**Researcher:** The target is the phosphocarrier protein HPr from Bacillota. Its site is mostly helical, with a few loop residues, and the binder is an antibody Fv.

Target sequence: MIQAIVEITNNEGLHARPASDFSKTSMKYKSEIKVYKNNEEKAYNPKSILSVMSMGAVKGDVLRIEASGEDEAAAIEGLKTILENCNK

Starting design: VH: QVQLVQSGAEVKKPGASVKVSCKASGYISALSVFNWMRQAPGQGLEWMGWITPYGGTTKYADKFQGRVTFTLDTSISTAYMELSRLRSDDTAVYYCAREYLLLGVIDYWGQGTLVTVSS VL: DVVMTQSPLSLPVTLGQPASISCRSSQSLLDPYLIDYIHWYLQKPGQSPQLLIYKVSNRFSGVPDRFSGSGSGTDFTLKISRVEAEDVGVYYCMQDLQDTYTFGQGTKLEIK

A model of the two together, with the target as the first chain:
Amino acid sequence: MIQAIVEITNNEGLHARPASDFSKTSMKYKSEIKVYKNNEEKAYNPKSILSVMSMGAVKGDVLRIEASGEDEAAAIEGLKTILENCNK
Amino acid sequence: QVQLVQSGAEVKKPGASVKVSCKASGYISALSVFNWMRQAPGQGLEWMGWITPYGGTTKYADKFQGRVTFTLDTSISTAYMELSRLRSDDTAVYYCAREYLLLGVIDYWGQGTLVTVSS
Amino acid sequence: DVVMTQSPLSLPVTLGQPASISCRSSQSLLDPYLIDYIHWYLQKPGQSPQLLIYKVSNRFSGVPDRFSGSGSGTDFTLKISRVEAEDVGVYYCMQDLQDTYTFGQGTKLEIK
Repeated sequence: MIQAIVEITNNEGLHARPASDFSKTSMKYKSEIKVYKNNEEKAYNPKSILSVMSMGAVKGDVLRIEASGEDEAAAIEGLKTILENCNK
Repeated sequence: QVQLVQSGAEVKKPGASVKVSCKASGYISALSVFNWMRQAPGQGLEWMGWITPYGGTTKYADKFQGRVTFTLDTSISTAYMELSRLRSDDTAVYYCAREYLLLGVIDYWGQGTLVTVSS
Repeated sequence: DVVMTQSPLSLPVTLGQPASISCRSSQSLLDPYLIDYIHWYLQKPGQSPQLLIYKVSNRFSGVPDRFSGSGSGTDFTLKISRVEAEDVGVYYCMQDLQDTYTFGQGTKLEIK
């Protein structure tokens, strides 16, 4: 299991296009993936677009991405990069 | 810019297999998904499937399930498509293409590899 | 599988005139975030396909602004405001909403 932490800094938050890309990208990986918002106990499943939608991350939210499996390193690299691109 | 360079044309007999290579310029990113398409002479494009790097998750179009295998050798940045039990209607140009997950689309294509299956 | 139907299949056009190509999908290509997963490719004679427009209306790098895309849900259109000789080829729409992808049949654009 490995993790990455990304703060959402875009004024629009994790808005429609990057959120959709985040979910669609997560579905490419075999690893189990969980996202935690602001150290809350609830785990969001990024492979569920409805779960990402319910997470509703906004500017200032801190996301912790956990991935476990054969491709965990690729999953973290890919998902972290999408969130960092969102912040641009 | 990404360049995808495919192996040369092949002539095969029915029942044989063919393995087409696709070498990507530079490093294969975790965000790069290799797709394979084919195009029979005078016909449209047909999607065959994709493979992810670094874990090798594959998806095959139903039509090719059981006959096609995608592999990837990350040490030489090369994807492979192997199609078995060839028939004359497998005669086509076979393309590899990169799907870039940050853009969410297939953006760059190889030059194509003609595979001719003749009895 | 999602079926992509293009119209027309053959499109003769006079140089400098507009052209319009339609693509219809058998299922909505819209995800819950209201993103339509449809893209347009041009295959010039003797060449590999090249990306023109992605996610309905976004021009890929280097694509002239005379190309535009529009539509939503199941009905999509590619427009060329003024056809040039270099625009000759076969145009394909493609969907990648889920994990299996499909192309339209192609529209052959020719100068008449």

**Modeller:** All structures and binding effects here are computed, not measured. Numbering is sequential along each chain, not by an antibody scheme. Binder residues are marked heavy or light; the others are HPr's.

**Researcher:** Light Ile35 rests against Arg17. What does light isoleucine 35 to phenylalanine do?

**Modeller:** Predicted affinity is about unchanged, so isoleucine stays. The ring finds no lasting partner. Light Asp36 gains a salt bridge to Arg17, but neighbors lose contacts with Ala19, Ser20 and Ile49, so the effects may cancel.

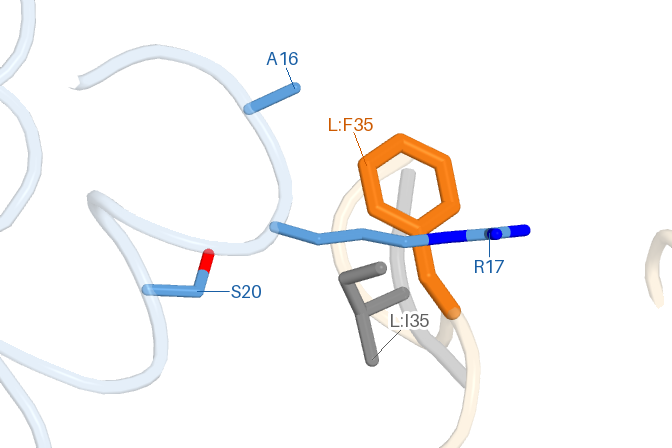
Light isoleucine 35 to phenylalanine, old side chain gray and new orange, with HPr's Ala16, Arg17 and Ser20 in blue. Dashes in these pictures mark polar contacts in a single prediction; the text counts only contacts that most of the models share.

**Researcher:** Light Tyr33 sits among Ala16, Ala19, Ser20, Ile49, Val52 and Met53, hydrogen-bonding to the Met53 backbone. What about light tyrosine 33 to phenylalanine?

**Modeller:** It is a better predicted binder and becomes the best design so far. The ring keeps its packing without the hydrogen bond, while heavy Leu31 reaches Ile82 and heavy Leu103 makes a backbone hydrogen bond with Arg17. Burying a hydroxyl in this largely nonpolar patch probably costs more than its bond repays.

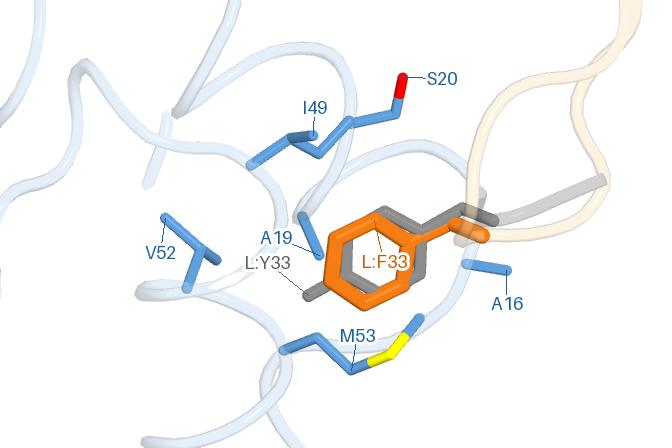
Light tyrosine 33 to phenylalanine, with HPr's Ala16, Ile49, Val52 and Met53.

**Researcher:** Neither heavy Ser32 nor light Ile38 steadily touches HPr. How does heavy serine 32 to aspartate fare with light isoleucine 38 to leucine?

**Modeller:** The pair gives a predicted gain, and both carry forward. Neither new residue holds a target contact, so the contacts explain neither the gain nor which substitution supplies it.

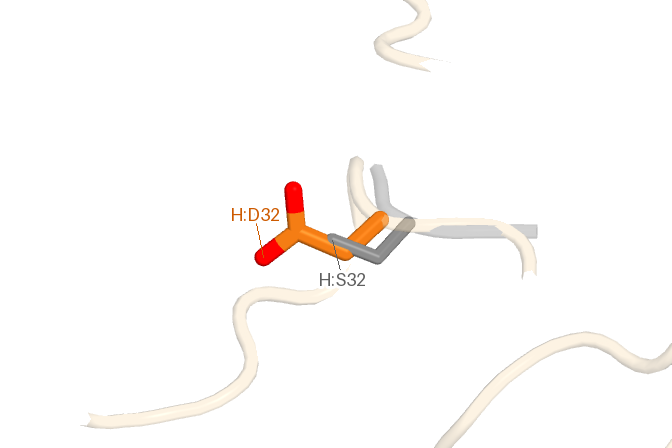
Heavy serine 32 to aspartate, with no HPr residue near enough to draw.

**Researcher:** Heavy Leu101 lies against Thr25 and Lys28, heavy Leu102 against Ile82 and Asn85, and heavy Pro53 has no regular partner. What follows from heavy proline 53 to tyrosine, leucine 101 to valine and leucine 102 to aspartate?

**Modeller:** Predicted affinity falls sharply, and none is kept. The complex is too uncertain to read new contacts from. A charge beside Ile82 could be costly, but the other substitutions may matter too.

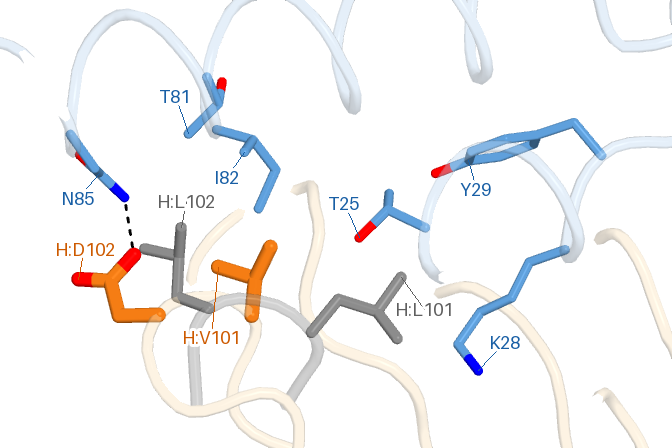
Heavy leucine 101 to valine and leucine 102 to aspartate, with HPr's Thr25, Lys28, Ile82 and Asn85.

**Researcher:** Heavy Glu99 forms a salt bridge with Lys28, and light Pro32 touches Ile49, Leu50 and Met53. What about heavy glutamate 99 to serine with light proline 32 to alanine?

**Modeller:** That scores below the best design so far and is dropped. Serine loses the bridge, and alanine retains only Ile49. Either loss could be responsible, despite some new heavy-chain packing against Lys28 and Thr81.

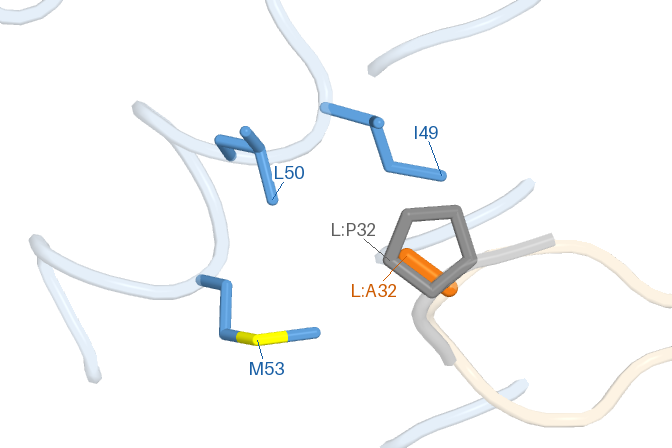
Light proline 32 to alanine, with HPr's Ile49, Leu50 and Met53.

**Researcher:** Heavy Ala30 has a backbone hydrogen bond with Tyr29 and touches Ala74 and Glu77; heavy Tyr54 also meets Ala74. What do heavy alanine 30 to valine and tyrosine 54 to phenylalanine do?

**Modeller:** Predicted affinity stays about level, so neither is adopted. Valine adds Gly78 but loses the Tyr29 bond, possibly an even trade, and phenylalanine only grazes Ala74.

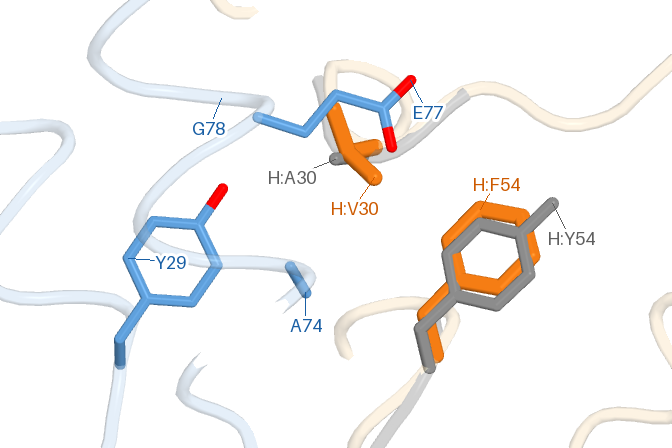
Heavy alanine 30 to valine and tyrosine 54 to phenylalanine, with HPr's Tyr29, Ala74, Glu77 and Gly78.

**Researcher:** Another trial combines heavy alanine 30 to valine, heavy leucine 102 to phenylalanine and light tyrosine 37 to aspartate. The heavy residues sit as before; light Tyr37 hydrogen-bonds to Ser20 and leans on Lys24.

**Modeller:** The set is computed to be unfavorable and is discarded. Valine again loses the Tyr29 bond, and phenylalanine keeps Ile82 and Asn85. Aspartate gives up Ser20 for a salt bridge with Lys24, which may not replace the tyrosine's packing, though its effect is not isolated.

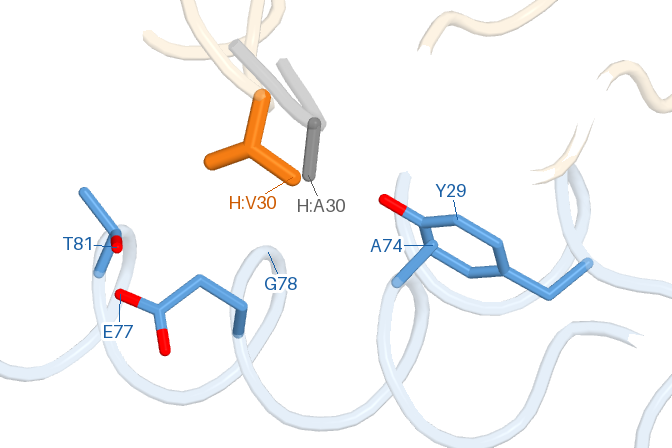
Heavy alanine 30 to valine, with HPr's Tyr29, Ala74, Glu77 and Gly78.

**Researcher:** Light Ile35 now touches Arg17 and Ser20, and light Asp96 has a backbone hydrogen bond with Lys24. What about light isoleucine 35 to leucine and aspartate 96 to glutamate?

**Modeller:** The result is a poorer predicted binder, so both revert. Leucine shifts to Ala16 and Arg17, glutamate preserves the backbone bond, and light Tyr37 gains a hydrogen bond to Asp21. These contacts offer no clear explanation.

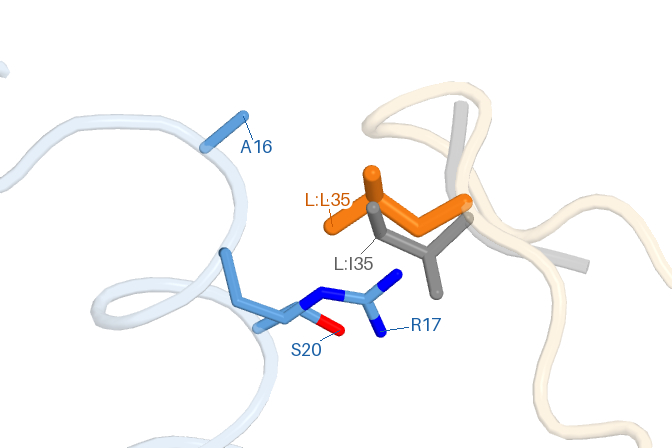
Light isoleucine 35 to leucine, with HPr's Ala16, Arg17 and Ser20.

**Researcher:** Heavy Leu31 covers Gly78 and Thr81, while heavy Val33 brushes Lys28. How do heavy leucine 31 to aspartate and valine 33 to aspartate fare?

**Modeller:** They bring a large predicted loss and are dropped. Heavy Asp33 pairs with Lys28, but heavy Asp31 sits near the likewise negative Glu77. Heavy Ala30 loses its packing, and heavy Leu101 leaves Lys28. Repulsion and disturbed packing probably outweigh the new bridge.

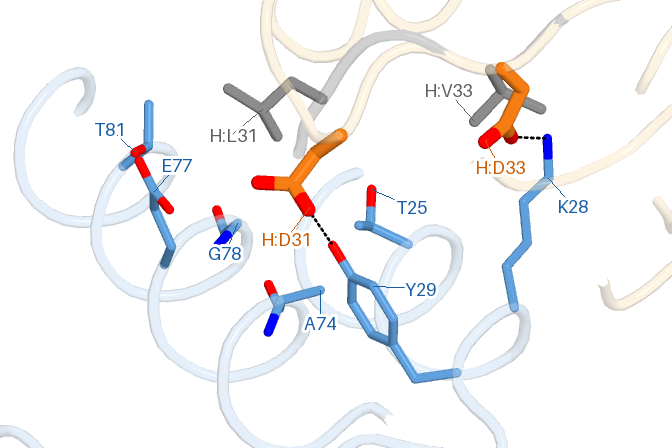
Heavy leucine 31 to aspartate and valine 33 to aspartate, with HPr's Lys28, Glu77, Gly78 and Thr81.

**Researcher:** Heavy Tyr54 meets Ala74, heavy Thr57 rests on Lys30, and heavy Leu103 now just skims Arg17. What about heavy tyrosine 54 to phenylalanine, threonine 57 to glutamine and leucine 103 to isoleucine?

**Modeller:** Predicted affinity rises greatly, making this the best design so far. Glutamine keeps Lys30 and hydrogen-bonds to the backbone of Met27 and Lys28, while the other two keep their predecessors' contacts. Heavy Val33 settles against Lys28, and heavy Gly55 gains a backbone bond with Lys30. Glutamine's longer reach is a plausible cause, but no variant tests it alone.

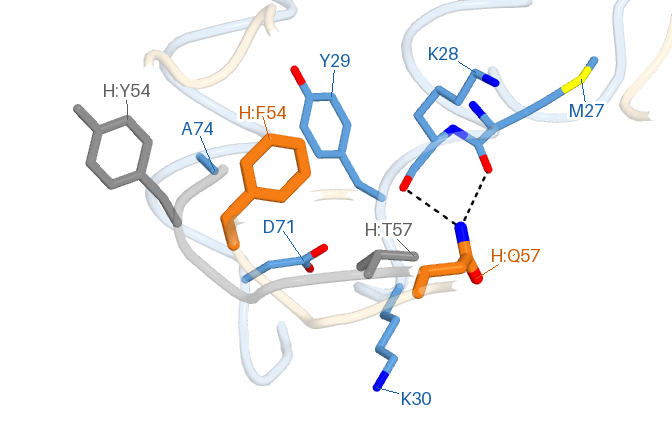
Heavy threonine 57 to glutamine and tyrosine 54 to phenylalanine, with HPr's Met27, Lys28, Lys30 and Ala74.

**Researcher:** Heavy Phe54 contacts Ala74; light Asp31 hydrogen-bonds to Ser20 and touches Ile49. What happens with heavy phenylalanine 54 to arginine and light aspartate 31 to serine?

**Modeller:** Predicted affinity falls, and neither stays. Arginine keeps Ala74 and adds a salt bridge to Glu77. Serine holds Ser20 but loses Ile49, and heavy Val33 slips off Lys28. The lost packing may count for more than the charge pair.

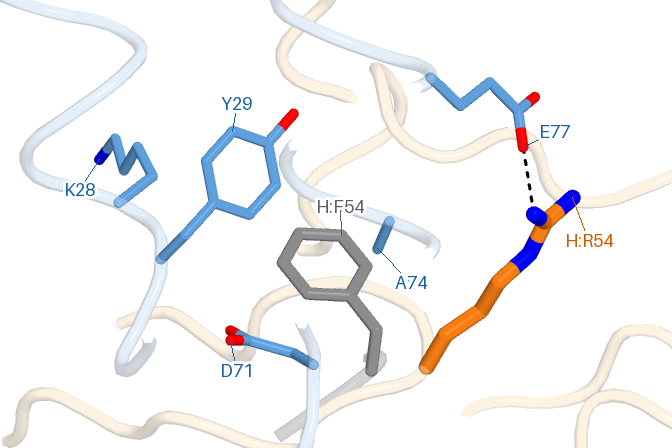
Heavy phenylalanine 54 to arginine, with HPr's Asp71, Ala74 and Glu77.

**Researcher:** Consider heavy isoleucine 103 to tyrosine, light aspartate 31 to tyrosine and light lysine 55 to tyrosine. The isoleucine grazes Arg17, the aspartate meets Ser20 and Ile49, and the lysine pairs with Asp21 near the positive Arg17.

**Modeller:** This scores far below the best design so far and is set aside. Heavy Tyr103 makes a backbone bond with Arg17, and light Tyr55 lies against Arg17 without the Asp21 bridge. Light Tyr31 bonds to Ser23 instead of Ser20, and light Phe33 loses Ala16. The added bulk may unsettle the fit.

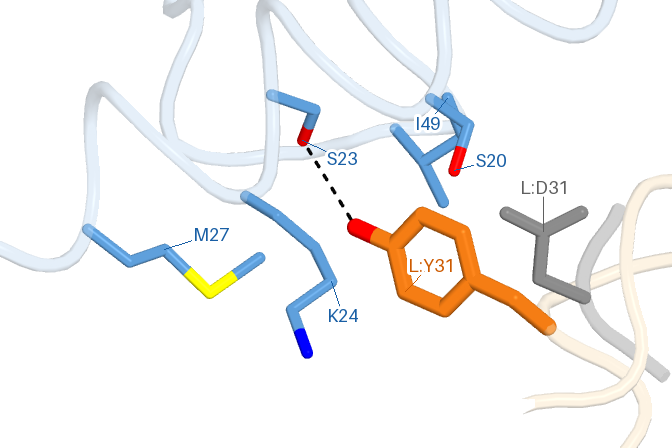
Light aspartate 31 to tyrosine, with HPr's Ser20, Ser23, Lys24 and Ile49.

**Researcher:** What does heavy leucine 101 to aspartate do alone, where the leucine lies against Thr25 and Lys28?

**Modeller:** It is computed to be strongly unfavorable, so leucine remains. Aspartate still touches Thr25 and forms a salt bridge with Lys28. That lysine already has heavy Glu99 as a partner, and stripping water from another carboxylate probably costs too much where a nonpolar side chain fits.

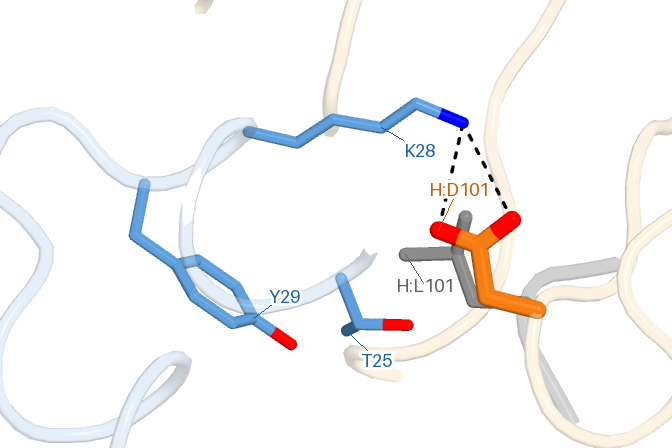
Heavy leucine 101 to aspartate, with HPr's Thr25, Lys28 and Tyr29.

**Researcher:** And light lysine 55 to leucine, where the lysine bridges to Asp21 beside Arg17?

**Modeller:** There is little predicted change, and lysine stays. Leucine rests against Arg17. Losing both an attraction and a repulsion may balance out, which suggests the missing bridge alone does not explain the triple-tyrosine result.

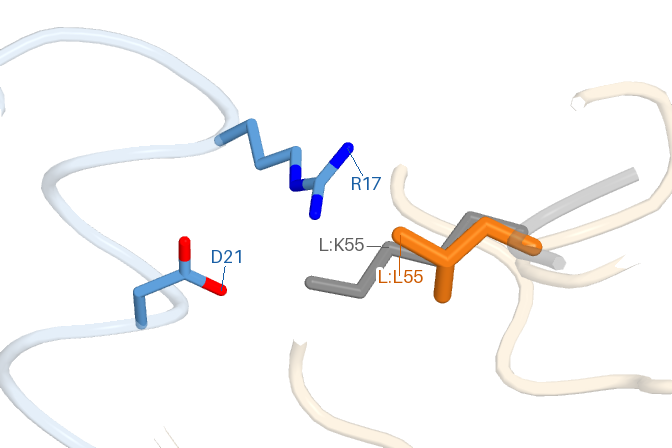
Light lysine 55 to leucine, with HPr's Arg17 and Asp21.

**Researcher:** Heavy Gly56 brushes Lys30, light Ile35 now contacts Ala16 and Arg17, and light Tyr54, in the framework, skims Arg17. What about heavy glycine 56 to aspartate, light isoleucine 35 to histidine and light tyrosine 54 to tryptophan?

**Modeller:** That is a much poorer predicted binder and is not kept. Aspartate hardly reaches Lys30, both new rings lie against Arg17, and histidine hydrogen-bonds to its backbone. The contacts do not account for the loss, though replacing glycine might strain its loop.

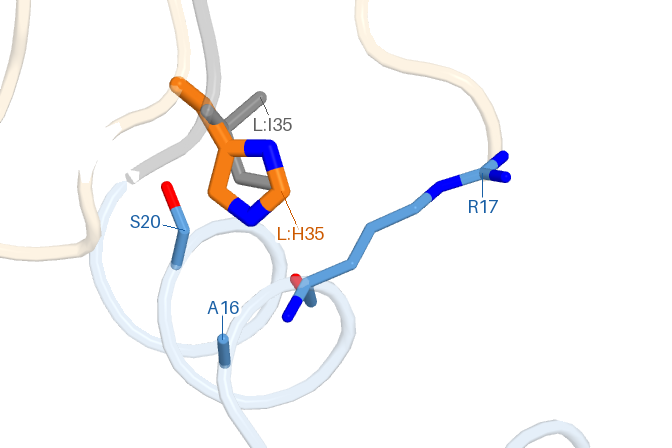
Light isoleucine 35 to histidine, with HPr's Ala16, Arg17 and Ser20.

**Researcher:** Which design is best overall?

**Modeller:** The one carrying light Phe33 and Leu38 with heavy Asp32, Phe54, Gln57 and Ile103. It is a far better predicted binder than the start, with a confidently modelled interface.

Final design: VH: QVQLVQSGAEVKKPGASVKVSCKASGYISALDVFNWMRQAPGQGLEWMGWITPFGGQTKYADKFQGRVTFTLDTSISTAYMELSRLRSDDTAVYYCAREYLLIGVIDYWGQGTLVTVSS VL: DVVMTQSPLSLPVTLGQPASISCRSSQSLLDPFLIDYLHWYLQKPGQSPQLLIYKVSNRFSGVPDRFSGSGSGTDFTLKISRVEAEDVGVYYCMQDLQDTYTFGQGTKLEIK

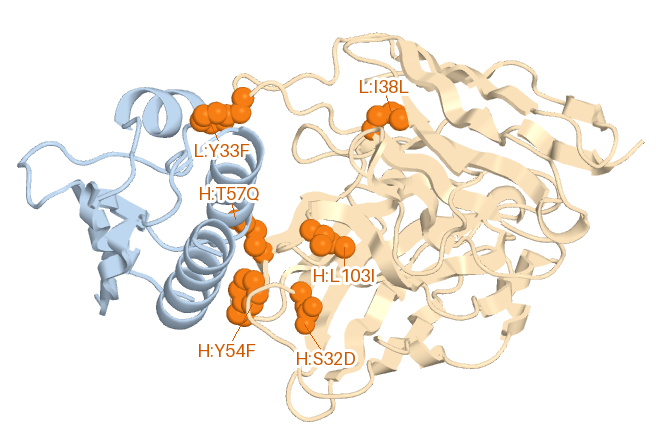
The whole final complex, HPr pale blue and the antibody pale orange, with side chains that differ from the start as orange spheres.

**Researcher:** What does this target want from a binder?

**Modeller:** The predictions favor nonpolar packing edged by hydrogen bonds. The clearest cases are light Phe33, in the patch around Ile49 and Met53, and heavy Leu101, against Thr25 and Lys28. Combined substitutions give weaker support for nonpolar residues at light 32 and heavy 31 and 102, for light Tyr37 and Asp31 at Ser20, and for heavy Glu99 opposite Lys28. They also favor a long, neutral polar side chain at heavy 57 that reaches the target's backbone.

The predictions argue against acids in place of the heavy chain's packing leucines, especially near Glu77, and against adding several bulky rings around Arg17 and Ser20. A new salt bridge is no reason to give up packing: variants that make that trade at Lys24, Lys28 or Glu77 are all poorer predicted binders.